Client: The target is a KaiB domain-containing protein from Hyphomicrobiales.

Target sequence: MSPSLDMNATGARCRLELYVAGDTLNSRRAAQNLKRLMEDLIEPVTVTTVDVLKEPKLAFEQGIFVTPSLIARDGERMSLVIGDLSDQELVVRSLEPLGLIANRRP

Starting minibinder: MKRKIKALKRALRILEGYSDEEVERAEKQYDEYDEEYENLSEEEKKEIEREEALNLEAVVEAFKSMSLKTKVLKLRILKNIIKEAEARL

Co-folded model of the target and the binder:
Amino acid sequence: MSPSLDMNATGARCRLELYVAGDTLNSRRAAQNLKRLMEDLIEPVTVTTVDVLKEPKLAFEQGIFVTPSLIARDGERMSLVIGDLSDQELVVRSLEPLGLIANRRP
Amino acid sequence: MKRKIKALKRALRILEGYSDEEVERAEKQYDEYDEEYENLSEEEKKEIEREEALNLEAVVEAFKSMSLKTKVLKLRILKNIIKEAEARL
Repeated sequence: MSPSLDMNATGARCRLELYVAGDTLNSRRAAQNLKRLMEDLIEPVTVTTVDVLKEPKLAFEQGIFVTPSLIARDGERMSLVIGDLSDQELVVRSLEPLGLIANRRP
Repeated sequence: MKRKIKALKRALRILEGYSDEEVERAEKQYDEYDEEYENLSEEEKKEIEREEALNLEAVVEAFKSMSLKTKVLKLRILKNIIKEAEARL
């Protein structure tokens, strides 16, 4: 059994949840940036996309007030990244404490 | 990010019970000018405004269904999110 506290279908410890409001330019941009982000991760993750128009209560309960937004979860720990993930420094700062992105390597 | 802070502030004002007219007046008086947004094409601005309106509608509907205790908690969370976002500017 994995030592992770929160296992999903892929056996990944962490979950990335992308919140969008329908199919907009910003939603597509966020999805593209998420795909690029996935290449930099040092842990396996599962990815779920939530359309706040279809699941407004779920999004609101998770603290989503604007879209696009990304929540990264590791059991009890979570990190919220507001925006389309184009701000690389913000993404690294938000995900590094969860062990999802390594320190810069020479 | 300035545009997202504006959207968060708009949500807060609406959830606190201000009318649309009051929110627009507050935005003109207190919100910072967003040169990046203002320099976008009209098509891009319309897409952003549409997404913001749709998301705001969803937020308002979810908020209406919450208990008073939950509403107070969510307003506090929203205020903290705004404060943190502003500190990063």

Consultant: All structures and binding effects here are computed, not observed.

Client: The first mutant has L to M at position 8, E to V at 51, M to V at 66 and K to T at 74. The old residues touch target F65 and V66; T24, N26 and T67; F60; and F60 and E61, respectively. What is the impact?

Consultant: Predicted binding strength falls sharply, with no reliable pose. Removing the hydrogen-bonding groups of binder E51 and K74 may matter, but no edit is isolated.

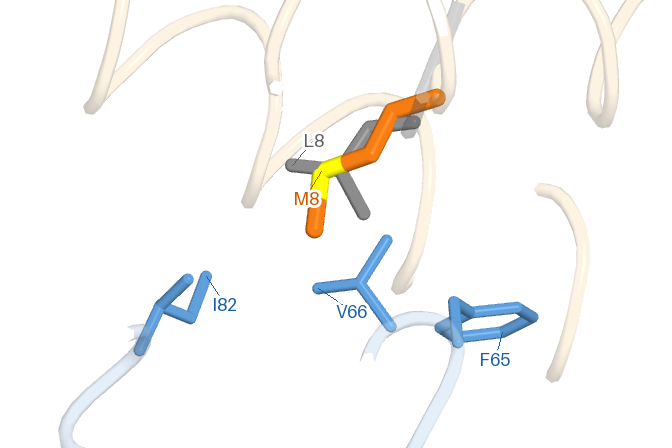
L to M at position 8 on the earlier pose, near target F65, V66 and I82, with old side chains gray, new ones orange and target residues blue. Only one of the repeated predictions is pictured each time, with dashes for its possible hydrogen bonds; the text counts only contacts that most of the models share.

Client: Is K to Y at position 74 an upgrade? The lysine lies against target F60 and E61, hydrogen-bonding to E61's backbone.

Consultant: No, it's a large predicted downgrade, with no dependable placement. A rigid ring probably cannot mimic lysine's flexible chain and charged tip.

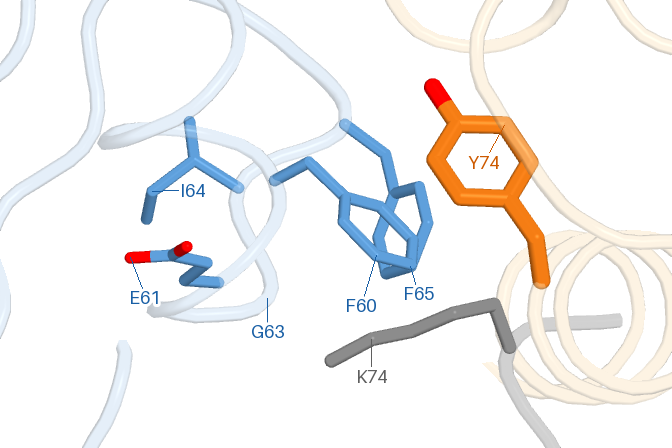
K to Y at position 74, near target F60, E61 and F65.

Client: Do E to G at position 57 and M to S at 66 improve binding? Binder E57 has no steady contact, while M66 rests on target F60.

Consultant: Yes, predicted binding improves, and this becomes the parent sequence. The serine only grazes F60, while binder K74 gains target F65. Less bulk may let the helices settle, though either edit could be responsible.

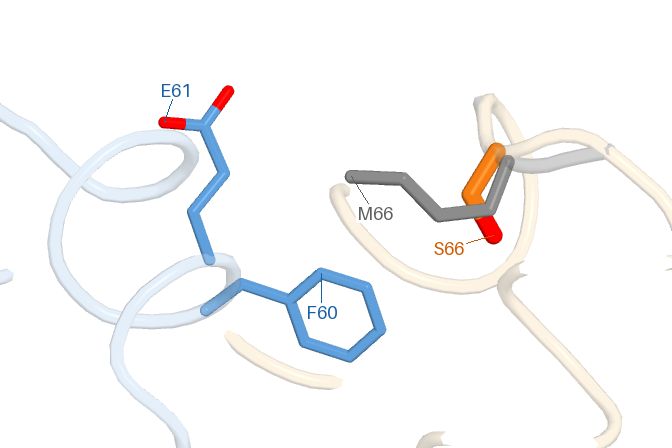
M to S at position 66, near target F60 and E61.

Client: Do E to R at position 44 and E to D at 51 strengthen the hold? Binder E44 touches target L25, and E51 hydrogen-bonds to target N26 and T67.

Consultant: No, modelled binding gets far weaker and the pose is uncertain. Aspartate may fall short of those partners, or arginine may repel target R29.

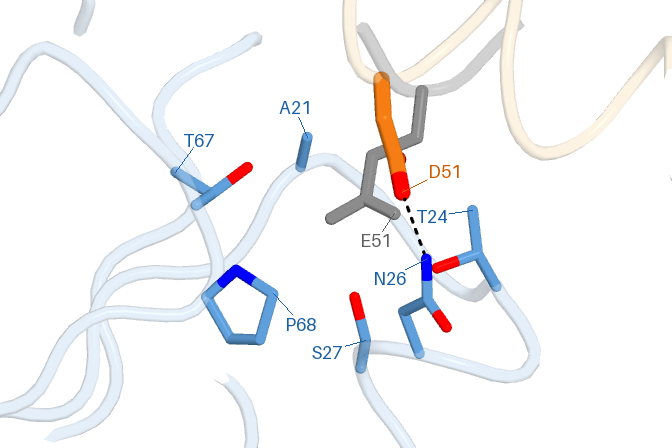
E to D at position 51, near target T24, N26 and T67.

Client: What is the impact of K to N at position 4? The lysine contacts target I82 and hydrogen-bonds to T67's backbone.

Consultant: Predicted binding strength increases, making this the parent sequence. Asparagine keeps only I82. Binder E44 gains a salt bridge with target R29, and binder E51 loses its bond to target N26, so the benefit may come from a small repositioning.

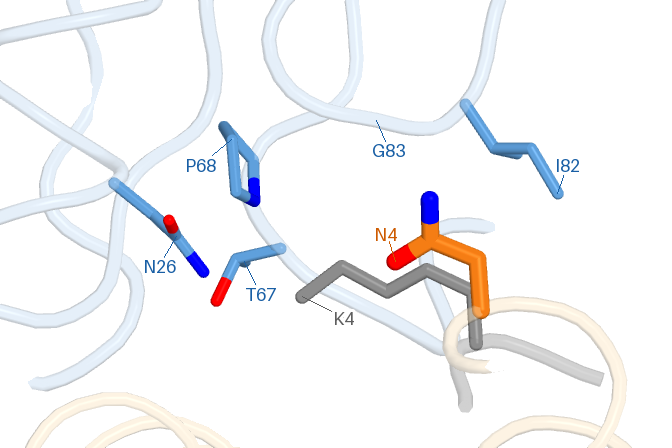
K to N at position 4, near target T67 and I82.

Client: Are A to L at position 62 and L to A at 78 an upgrade? The old residues sit against target F60 and F65, respectively.

Consultant: No, a steep computed downgrade, without a trustworthy pose. Alanine probably leaves F65 poorly covered, although the new leucine could also crowd F60.

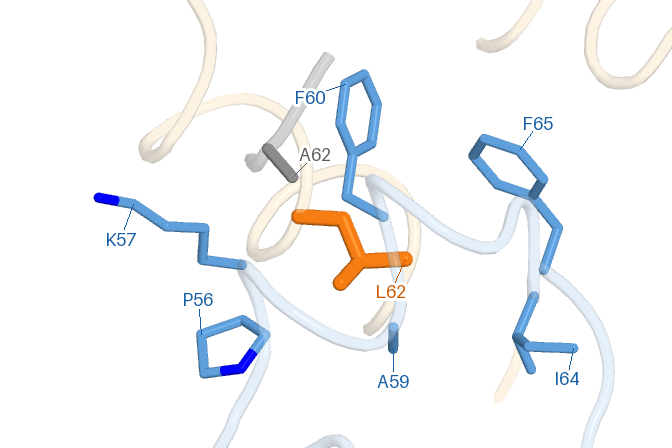
A to L at position 62, near target P56, K57 and F60.

Client: Next come A to M at position 7, E to I at 51, N to S at 55 and K to Y at 74. Binder A7 grazes target V66, E51 hydrogen-bonds to target T24, S27 and T67, N55 to target F65's backbone, and K74 to the backbone of target F60 and E61. Does binding improve?

Consultant: No, predicted binding declines greatly, with no convincing pose. The tyrosine alone was already damaging, so this says little about the others.

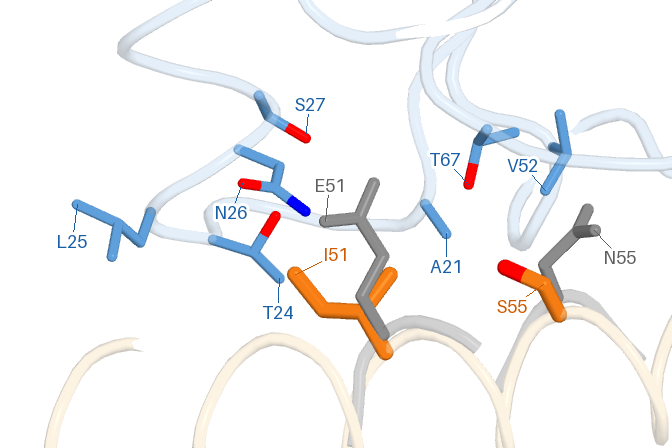
E to I at position 51 and N to S at 55 on the earlier pose, near target T24, S27 and T67.

Client: Take E to I at position 51 and N to S at 55, removing those same bonding side chains, with L to I at 78 and R to E at 88, where the old residues touch target F65 and L90. Is the hold stronger?

Consultant: No, it's expected to be much weaker, and placement is unresolved. Isoleucine cannot supply binder E51's hydrogen bonds, one plausible cause among several.

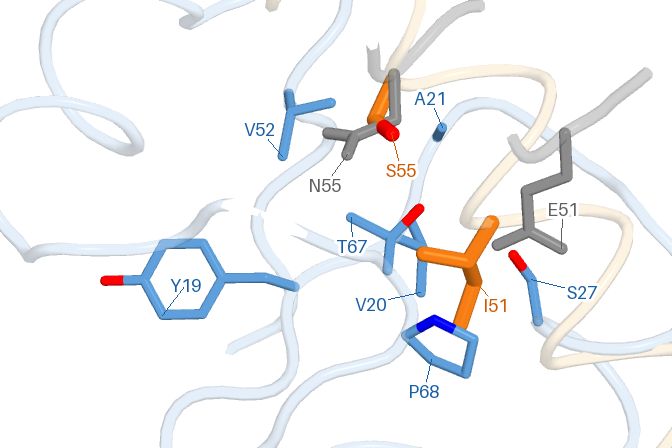
E to I at position 51 and N to S at 55 on the earlier pose, near target S27, V52 and T67.

Client: What does L to R at position 15 do? The leucine only brushes target F65.

Consultant: Predicted binding strength drops steeply, leaving no credible pose. So faint a contact hardly explains that; perhaps the leucine supports the binder's own core.

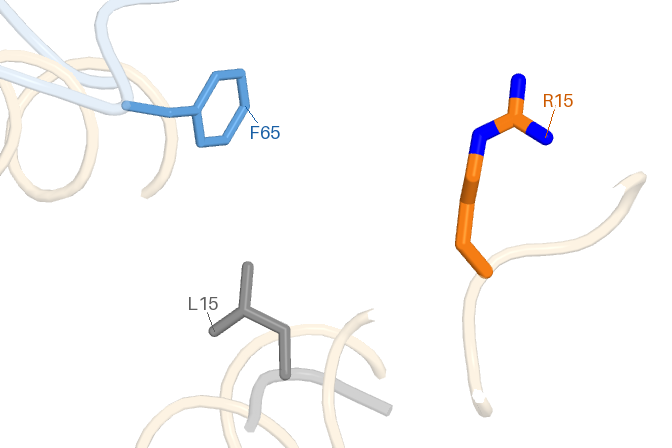
L to R at position 15 on the earlier pose, near target F65.

Client: Are E to D at position 44 and I to L at 48 an upgrade? Binder E44 pairs with target R29, and I48 skims target N26.

Consultant: No, they're a sideways move in the predictions. Aspartate trades the salt bridge for contact with target L25, and leucine still skims N26. The bridge seems dispensable.

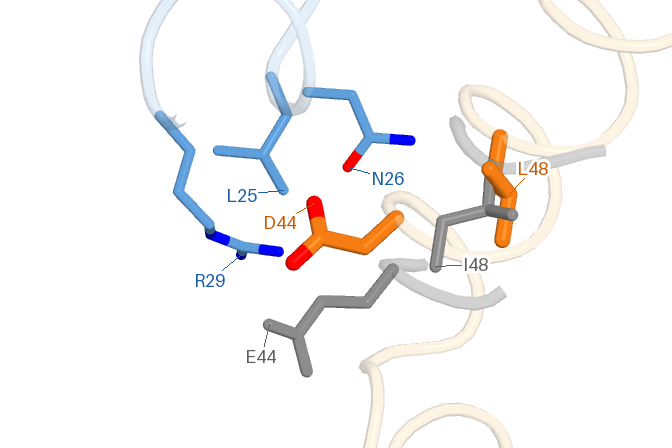
E to D at position 44 and I to L at 48, near target L25, N26 and R29.

Client: Does L to F at position 78, where leucine meets target F65, improve on the parent sequence?

Consultant: No, computed binding declines sharply. Phenylalanine still touches F65, so the contacts don't explain it; the ring may be too bulky.

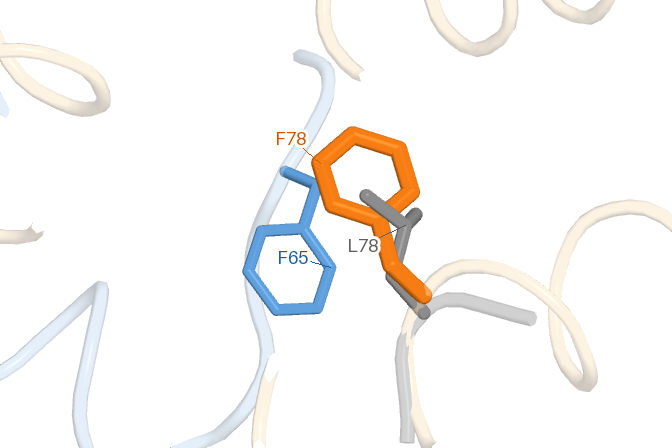
L to F at position 78, near target F65.

Client: Consider E to R at position 51, A to R at 58, V to A at 59 and K to R at 74. The old residues reach target T24, S27 and T67; V52 and P56, faintly; F65; and F60, E61 and F65. Do these strengthen the hold?

Consultant: No, predicted binding gets far weaker, with no settled pose. Bulky arginines may crowd the interface while alanine covers less of F65, but these effects can't be separated.

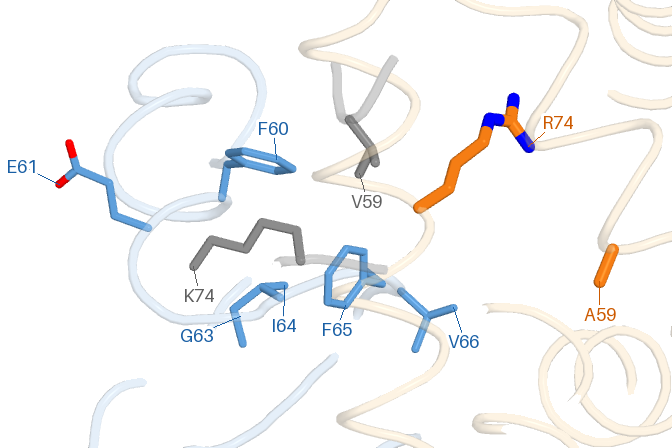
K to R at position 74 and V to A at 59 on the earlier pose, near target F60, E61 and F65.

Client: What is the impact of F to Y at position 63, which leans on target F60?

Consultant: Modelled binding strength is essentially unaffected. Tyrosine keeps that contact and binder V59 also reaches F60, suggesting room for the hydroxyl.

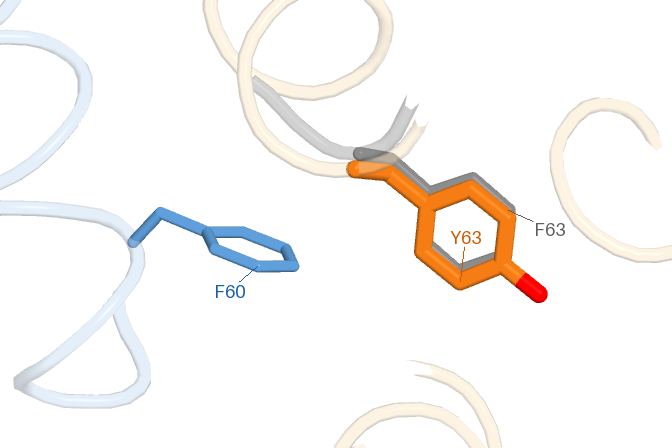
F to Y at position 63, near target F60.

Client: Are N to E at position 4, L to Q at 54, L to M at 78 and I to V at 81 an upgrade? The old residues touch target I82; L53; F65; and F65 and L80.

Consultant: No, a predicted sideways move. Glutamate shifts to target V66 and G83, glutamine keeps L53, methionine keeps F65, and valine retains only L80. Binder I77 picks up F65, possibly compensating.

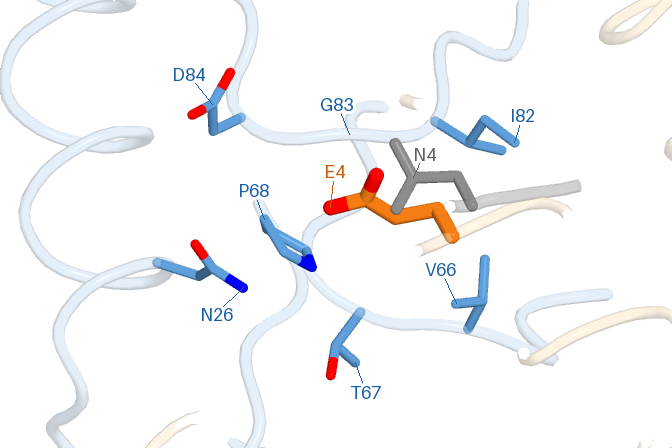
N to E at position 4, near target V66, I82 and G83.

Client: Does L to G at position 15, again at the leucine brushing target F65, improve binding?

Consultant: No, predicted binding declines greatly. Glycine makes no steady contact, the pose shifts, and binder N4 and L8 lose target I82 and V66. As with arginine, weakened core packing is a plausible cause.

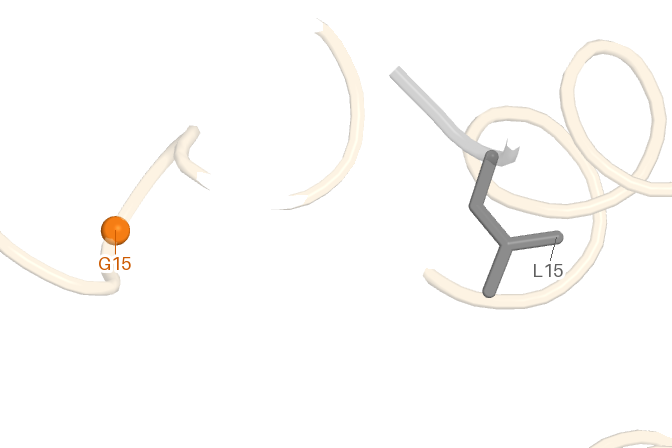
L to G at position 15, with the old binder laid onto the new pose.

Client: Do A to Q at position 62 and T to D at 70 strengthen the hold? The alanine touches target F60, and the threonine barely does.

Consultant: No, computed binding stays roughly where it was. Glutamine adds target P56 and K57, and aspartate still grazes F60, but binder K74 loses its backbone hydrogen bonds, perhaps cancelling any gain.

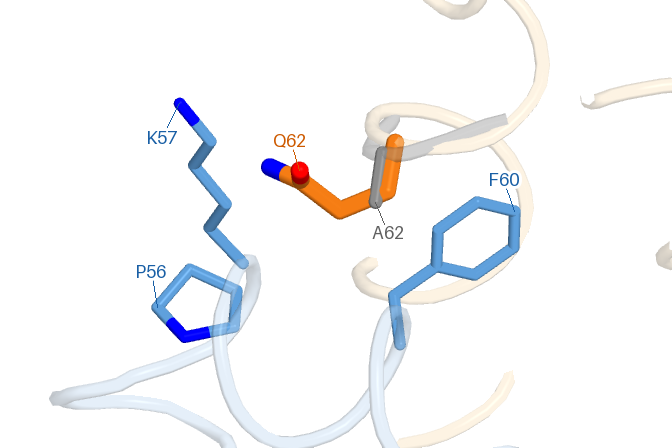
A to Q at position 62, near target P56, K57 and F60.

Client: What about Y to F at position 33, a loop residue without steady target contact?

Consultant: Predicted binding strength is about the same, probably because phenylalanine also stays clear of the target.

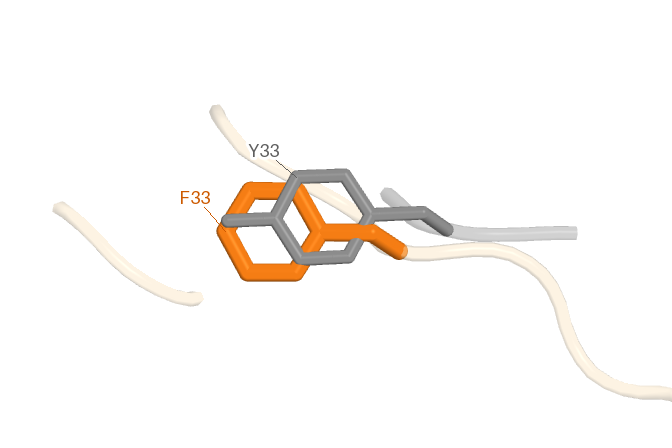
Y to F at position 33, with no target residue close enough to draw.

Client: Are N to T at position 55, A to G at 62, L to I at 75 and I to L at 81 an upgrade? Binder N55 bonds to target F65's backbone and touches V66 and T67. Binder A62 meets target F60, L75 has no steady partner, and I81 meets target F65 and L80.

Consultant: Yes, a predicted upgrade, and the new parent sequence. Threonine now hydrogen-bonds to T67, glycine only grazes the target, isoleucine stays clear, and leucine keeps F65 and L80. Binder L8, A58 and V59 gain target I82, V52 and F60, though binder E47 loses target L25. Closer packing may explain it, but no single edit earns the credit.

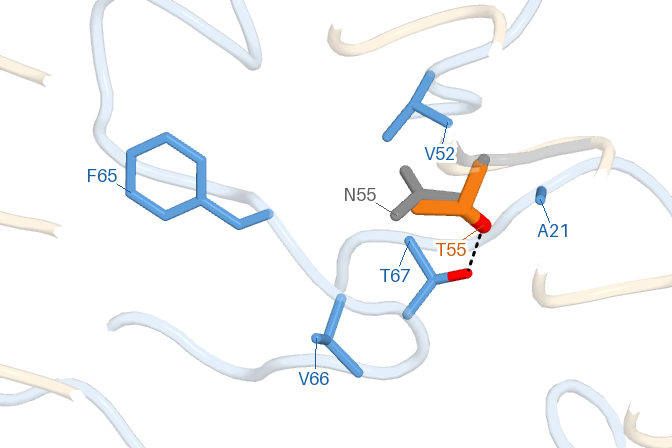
N to T at position 55, near target F65, V66 and T67.

Client: Does L to T at position 78, the leucine against target F65, improve binding?

Consultant: No, expected binding declines sharply and the pose is unreliable. Threonine is probably too short and polar for a spot that seems to prefer leucine's or methionine's shape.

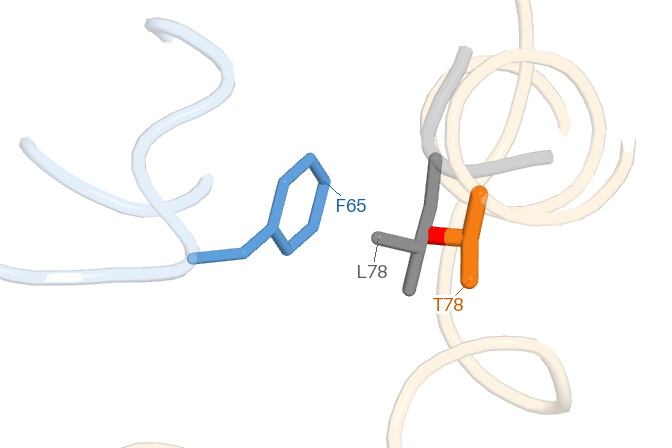
L to T at position 78 on the earlier pose, near target F65.

Client: Which design is best overall?

Consultant: The parent sequence carrying N4, T55, G57, G62, S66, I75 and L81. It is predicted to bind far better than the start, with a confidently modelled interface.

Final sequence: MKRNIKALKRALRILEGYSDEEVERAEKQYDEYDEEYENLSEEEKKEIEREEALTLGAVVEGFKSSSLKTKVLKIRILKNLIKEAEARL

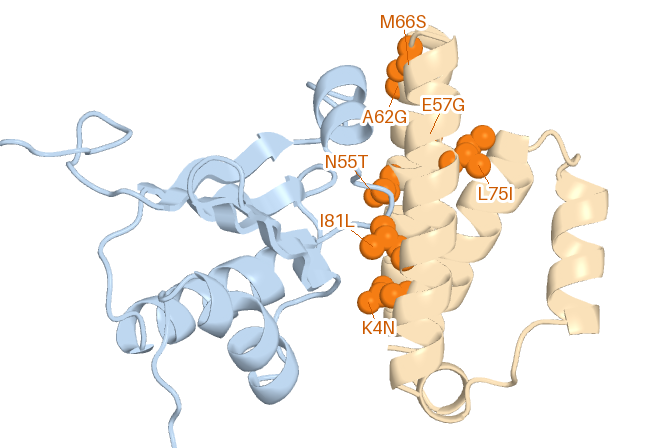
The final complex, target pale blue and binder pale orange, with side chains that differ from the start as orange spheres.

Client: What does this target want from a binder?

Consultant: The predictions favor hydrophobic cover over target F60 and F65, supplied by binder V59, F63, L78 and L81, with binder L8 against target V66 and I82. Position 78 suits leucine and appears to tolerate methionine, but not phenylalanine or threonine.

They also favor binder E51 hydrogen-bonding to target T24, N26 and T67, binder T55 bonding to T67, and binder K74 lying along target F60 to reach E61's backbone. Every mutant replacing E51 or K74 fares far worse, although E51 is never edited alone. Asparagine beats lysine at binder position 4, and small residues at 62 and 66 fit well. Avoid tyrosine at 74, and avoid arginine or glycine at 15, where leucine seems to matter despite hardly meeting the target.